# Minibinder design against the bacterial ribonuclease P protein component

Target sequence: MDFGLVSEPEEAAPSSSAAGVRAGSASPRSGRQYLPLRGRESFADVFGTGVWRRQGGVTVVCGPGRDEVPAVGIVASRKKVGGAVQRNRARRRIRAALDCLRLQKGSYIVIASRQVLDAPFEVLVRWLEVTVKEESTRE

Starting design: QDEEEFRKLFKILTEKFLEYLGPELPVEDKEKVTKKEIKELASEVRRFLRKLGVNPSMQNFIEFIEEILQ

All structures and binding outcomes described here are computed predictions, not measurements.

## Round 1: E19D

E19D gives a large predicted gain and becomes the working design. In the binder's first helix, Glu19 only packs against target Arg40, whereas Asp19 forms a salt bridge with it as the pose shifts. The shorter side chain probably places its negative charge better.

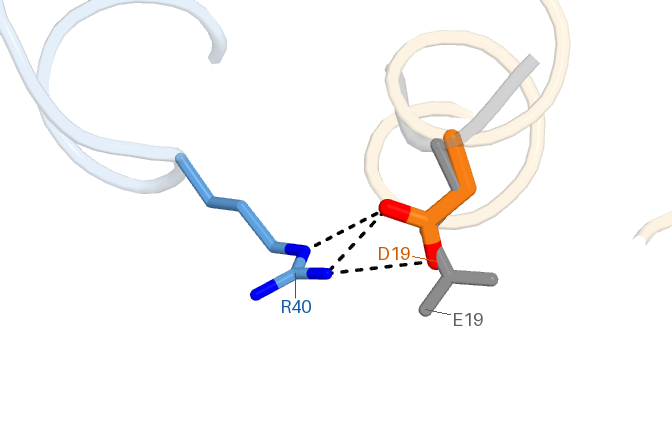
E19D beside target Arg40, with the old side chain in gray, the new one in orange and target residues in blue. Only one of the repeated predictions is pictured each time, with dashes for its possible hydrogen bonds; only those that persist from model to model count as bonds in the text.

## Round 2: L21A

L21A underperforms in silico and is dropped. Leu21, in the first helix, grazes target Val75 and Ser77, while alanine makes no lasting contact. Binder Leu25 now reaches Val75, but apparently does not make up for the missing side chain.

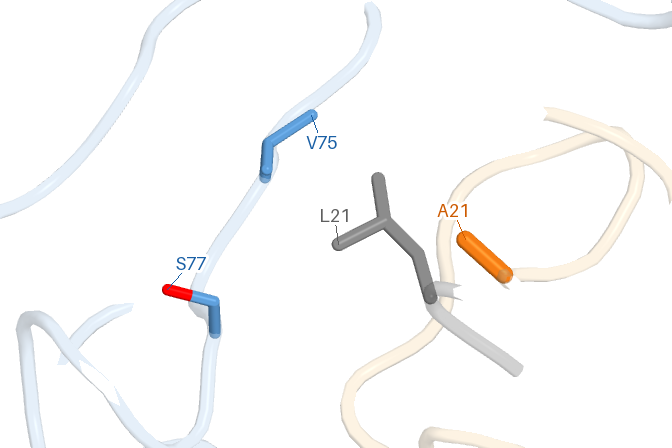
L21A with target Val75 and Ser77.

## Round 3: L18W

With L18W, the binder is far less likely to bind, by the model. Both residues pack from the first helix against target Arg40, Phe43 and Phe47, so the contacts leave the result unexplained. The bulky indole may fit this space poorly.

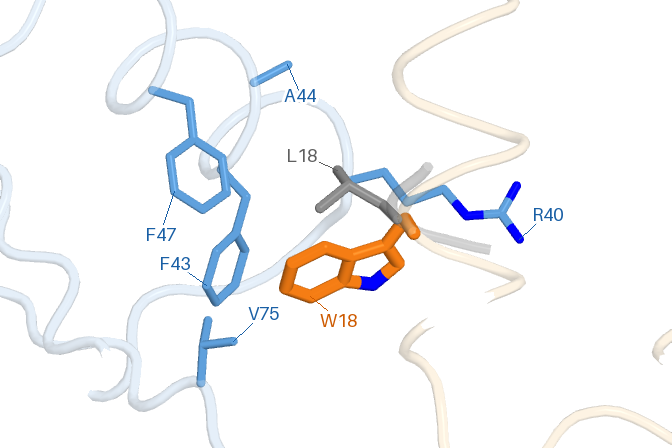
L18W among target Arg40, Phe43, Ala44, Phe47 and Val75.

## Round 4: F64T

F64T brings a predicted loss. Phe64, in the third helix, lies against target Phe47, Trp52 and Ile111, of which threonine keeps only Trp52. The pose shifts and binder Ser57 and Ile68 find new contacts, but these seem a poor substitute for a ring covering a hydrophobic patch.

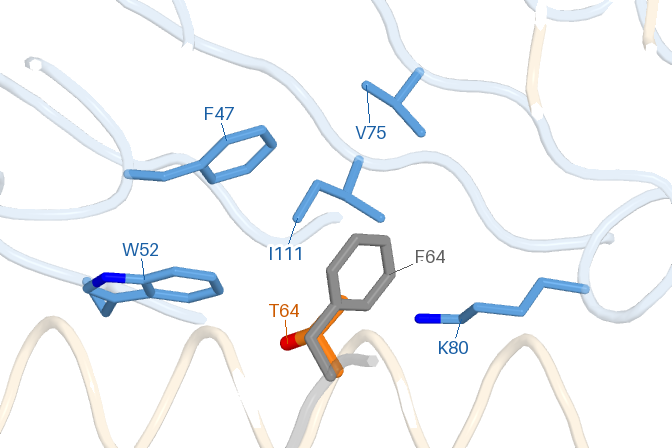
F64T near target Phe47, Trp52 and Ile111.

## Round 5: F61A

F61A underperforms severely in silico. Phe61, also in the third helix, packs against target Phe47 and Trp52, and with alanine the model cannot place the binder reliably. This suggests that the ring anchors the interface.

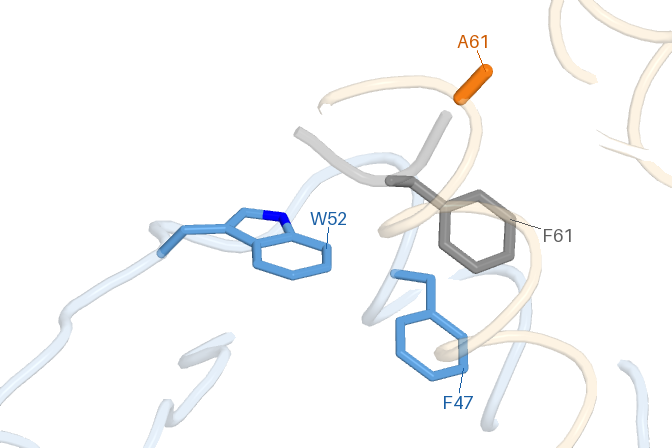
F61A with target Phe47 and Trp52, the variant laid onto the earlier pose.

## Round 6: N60V

The predicted loss from N60V is large. Asn60, in the third helix, rests on target Trp52, and valine touches both Trp52 and Arg54. However, the pose shifts: binder Ser57 loses its packing on target Thr49 and its backbone hydrogen bond to Trp52, and binder Met58 leaves target Gly48. A branched, nonpolar residue may unsettle this stretch.

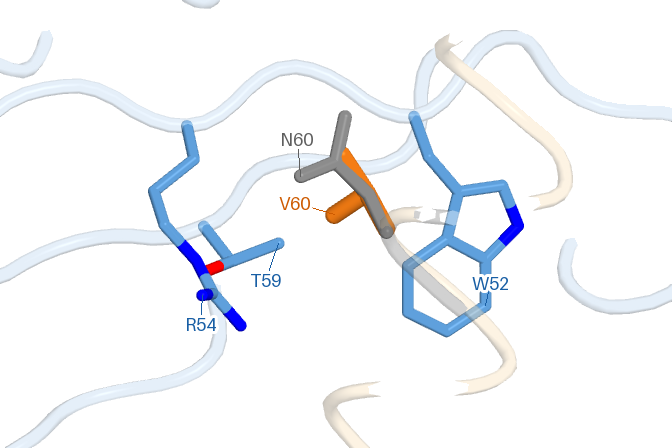
N60V near target Trp52, Arg54 and Thr59, the old binder laid onto the new pose.

## Round 7: I68T

I68T makes the binder less likely to bind, by the model. Ile68, late in the third helix, packs on target Lys80, while threonine only brushes Lys79, and binder Met58 also loses target Gly48. Isoleucine probably suits the lysine's hydrocarbon stem better than a small polar residue does.

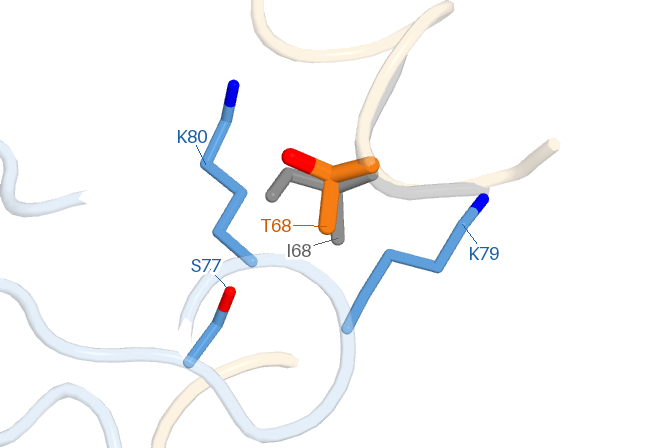
I68T with target Ser77, Lys79 and Lys80.

## Round 8: E67K

E67K causes a large predicted loss. Glu67, in the third helix, packs against target Lys80 and forms a salt bridge with it, whereas the lysine variant has no dependable pose. Replacing attraction with repulsion between like charges is the likely cause.

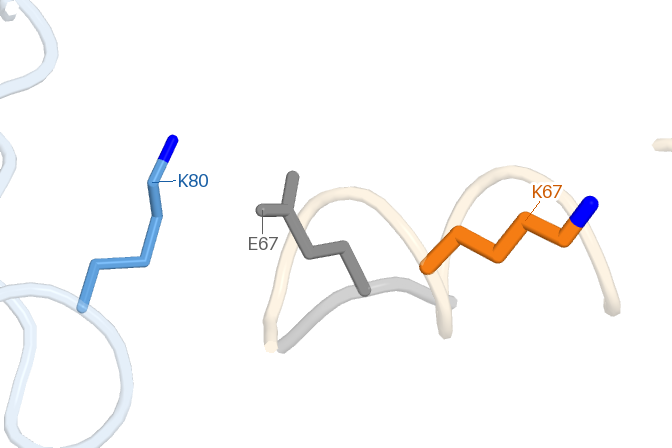
E67K beside target Lys80, the variant laid onto the earlier pose.

## Round 9: S57M

In silico, S57M underperforms the working design. From the third helix, Ser57 packs on target Thr49, hydrogen bonds to the Gly50 backbone and uses its own backbone to bond with Trp52. Methionine touches all three but makes neither bond, suggesting that polar pairing matters more here than bulk.

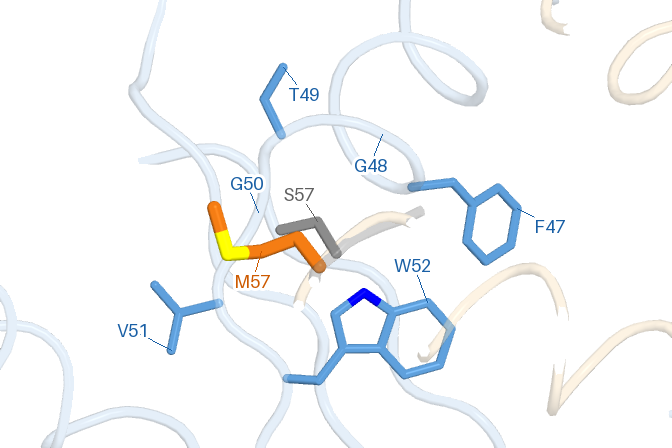
S57M with target Thr49, Gly50, Trp52 and their neighbors.

## Round 10: G22D

G22D outperforms the working design in silico and replaces it. Gly22, in the loop after the first helix, has no stable target contact. Aspartate packs on target Ala76, hydrogen bonds to its backbone and forms a salt bridge with Arg91. Binder Leu21 also settles on target Phe47 and Val75, and binder Glu24 on Arg91, so the carboxylate appears to secure the surrounding segment.

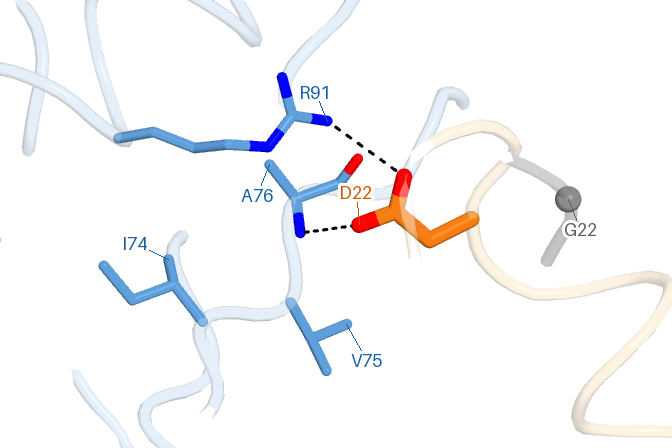
G22D near target Val75, Ala76 and Arg91, the old binder laid onto the new pose.

## Round 11: L25V

L25V results in a predicted loss. Both residues pack from the binder's loop onto target Phe43. New contacts include a salt bridge from binder Lys11 to target Glu41, but binder Leu18 and Leu21 leave target Phe47, and binder Glu15 loses its backbone hydrogen bond to target Arg40. Leucine's longer reach may keep the first helix seated.

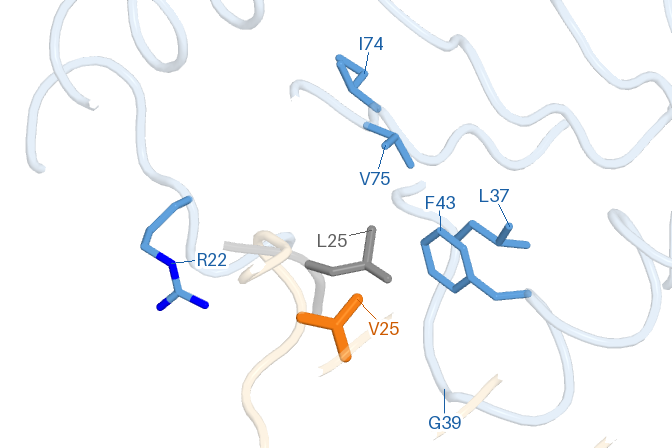
L25V near target Leu37, Gly39, Phe43 and Val75.

## Round 12: P23L

P23L leaves the binder much less likely to bind, by the model. In the loop, Pro23 packs on target Arg87, while leucine meets Val75 in a shifted pose. Binder Leu18 and Leu21 again lose target Phe47, and Glu15 its backbone bond to target Arg40. Proline's rigidity plausibly holds the loop in shape.

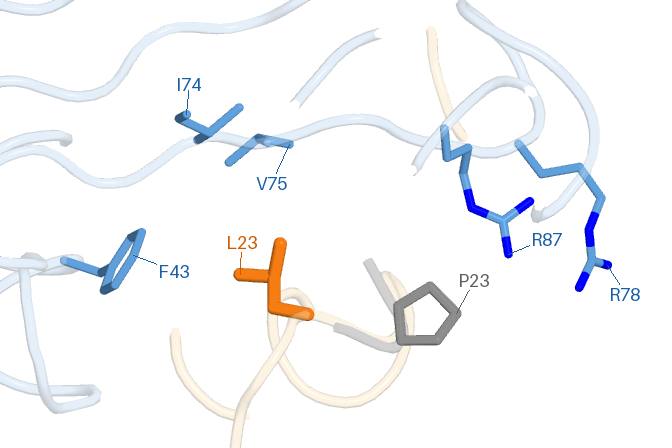
P23L near target Phe43, Val75 and Arg87.

## Round 13: F61W

F61W underperforms in silico. Tryptophan keeps the phenylalanine's contacts with target Phe47 and Trp52, but binder Leu18, Leu21 and Asp22 lose their packing on target Arg40, Phe47 and Ala76, respectively. Taken with F61A, this suggests a site that needs a substantial side chain but has little spare room.

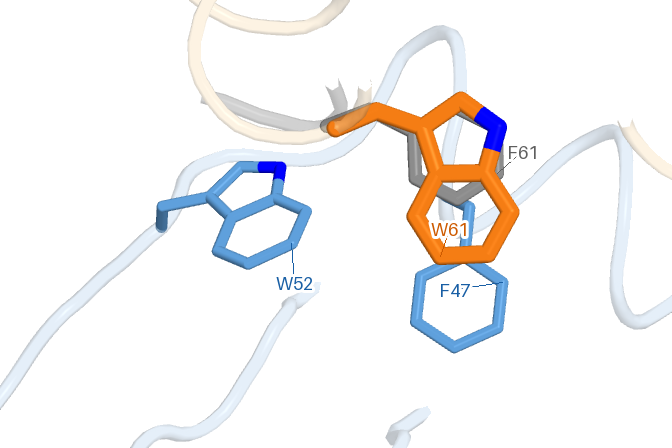
F61W with target Phe47 and Trp52.

## Round 14: L21V

L21V yields a predicted gain and is carried into the working design. Leu21 by now touches target Phe47 and Val75, and valine keeps only Val75, so the contacts do not account for the improvement. Given the earlier alanine result, an intermediate size may fit best, although that edit was made before Asp22 was present.

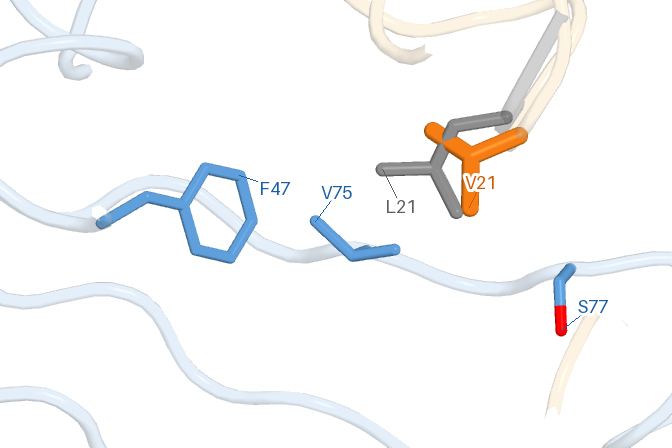
L21V with target Phe47, Val75 and Ser77.

## Round 15: L25D

By the model, L25D is less likely to bind. Leu25 packs on target Phe43, whereas aspartate has no persistent partner. The pose shifts, adding contacts at binder Phe10 and Lys11 but pulling Leu18 off target Phe47 and Val21 off target Val75. As with L25V, the loop seems to need a longer hydrophobic side chain.

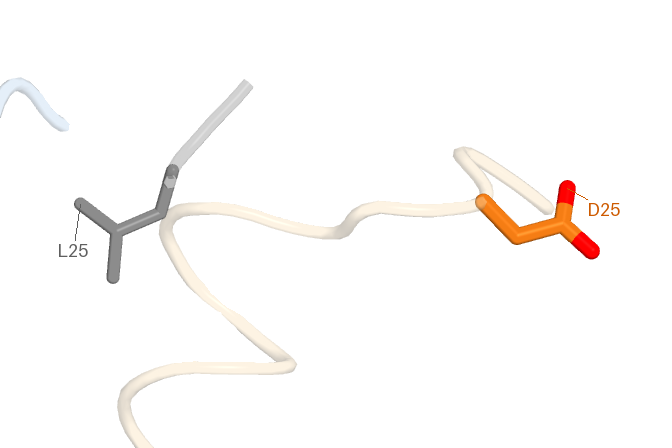
L25D, the old binder laid onto the new pose, with no target residue close enough to draw.

## Round 16: T14V

T14V produces a predicted loss. Thr14, in the first helix, packs on target Ala44, and the similarly shaped valine adds Phe43. Other contacts form nearby, but binder Leu18, Pro23 and Pro26 lose target Phe47, Arg87 and Phe43, respectively. Extra packing here may come at the expense of the loop's fit.

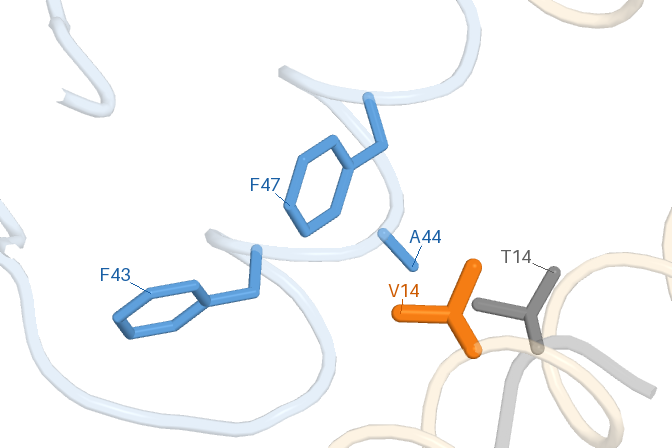
T14V with target Phe43, Ala44 and Phe47.

## Round 17: E28S

E28S underperforms by a wide margin in silico. Glu28, in the loop, packs on target Arg40 and hydrogen bonds to it through its own backbone, while serine holds no contact. Binder Phe10 and Lys11 gain packing, but Val21 and Asp22 lose theirs on target Val75 and Ala76. The long acidic side chain probably helps hold the loop against the arginine.

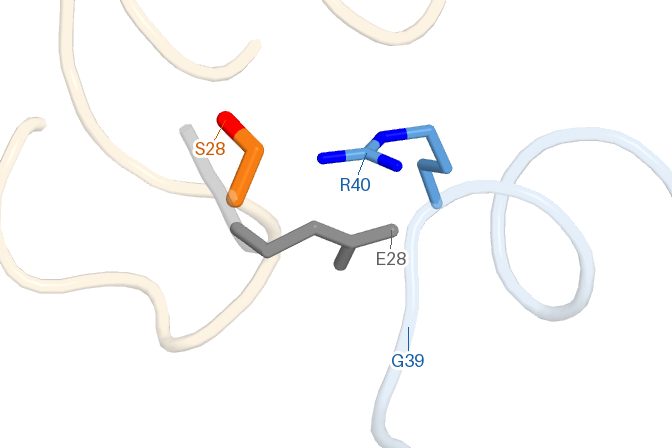
E28S with target Gly39 and Arg40.

## What this target wants from a binder

The best design combines E19D, G22D and L21V. It far outperforms the starting design in silico, and its interface is predicted with confidence.

Final design: QDEEEFRKLFKILTEKFLDYVDPELPVEDKEKVTKKEIKELASEVRRFLRKLGVNPSMQNFIEFIEEILQ

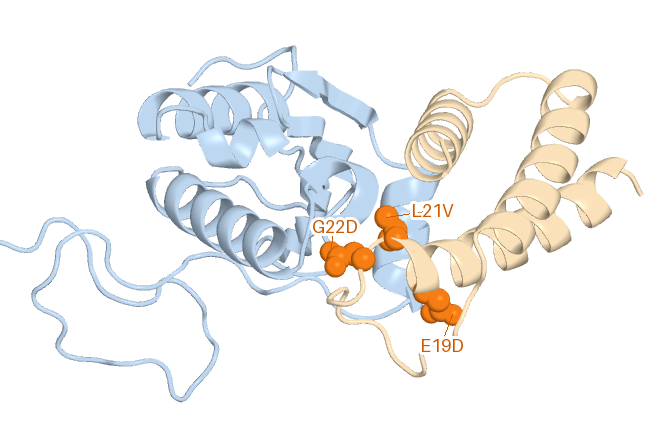
The whole final complex, with the target in pale blue, the binder in pale orange and side chains that differ from the start as orange spheres.

The predictions favor acidic side chains facing the target's basic residues. Binder Asp19 and Glu28 meet target Arg40, Asp22 pairs with Arg91, and Glu67 pairs with Lys80. Binder Glu24 also forms salt bridges with target Arg87 and Arg91, though it was never varied.

They also favor closely sized hydrophobic residues over target Phe43, Phe47, Trp52, Val75 and Ile111: on the binder, phenylalanine at 61 and 64, leucine at 18 and 25, and valine at 21. Binder Ile68 adds packing on target Lys80. Small polar residues are preferred at binder positions 14, 57 and 60, and proline at 23.

The predictions argue against a positive charge opposite target Lys80, tryptophan at binder positions 18 or 61, and trimming the side chains at 25, 28, 61, 64 or 68. They also disfavor edits that add local packing while displacing contacts elsewhere, as N60V and T14V do.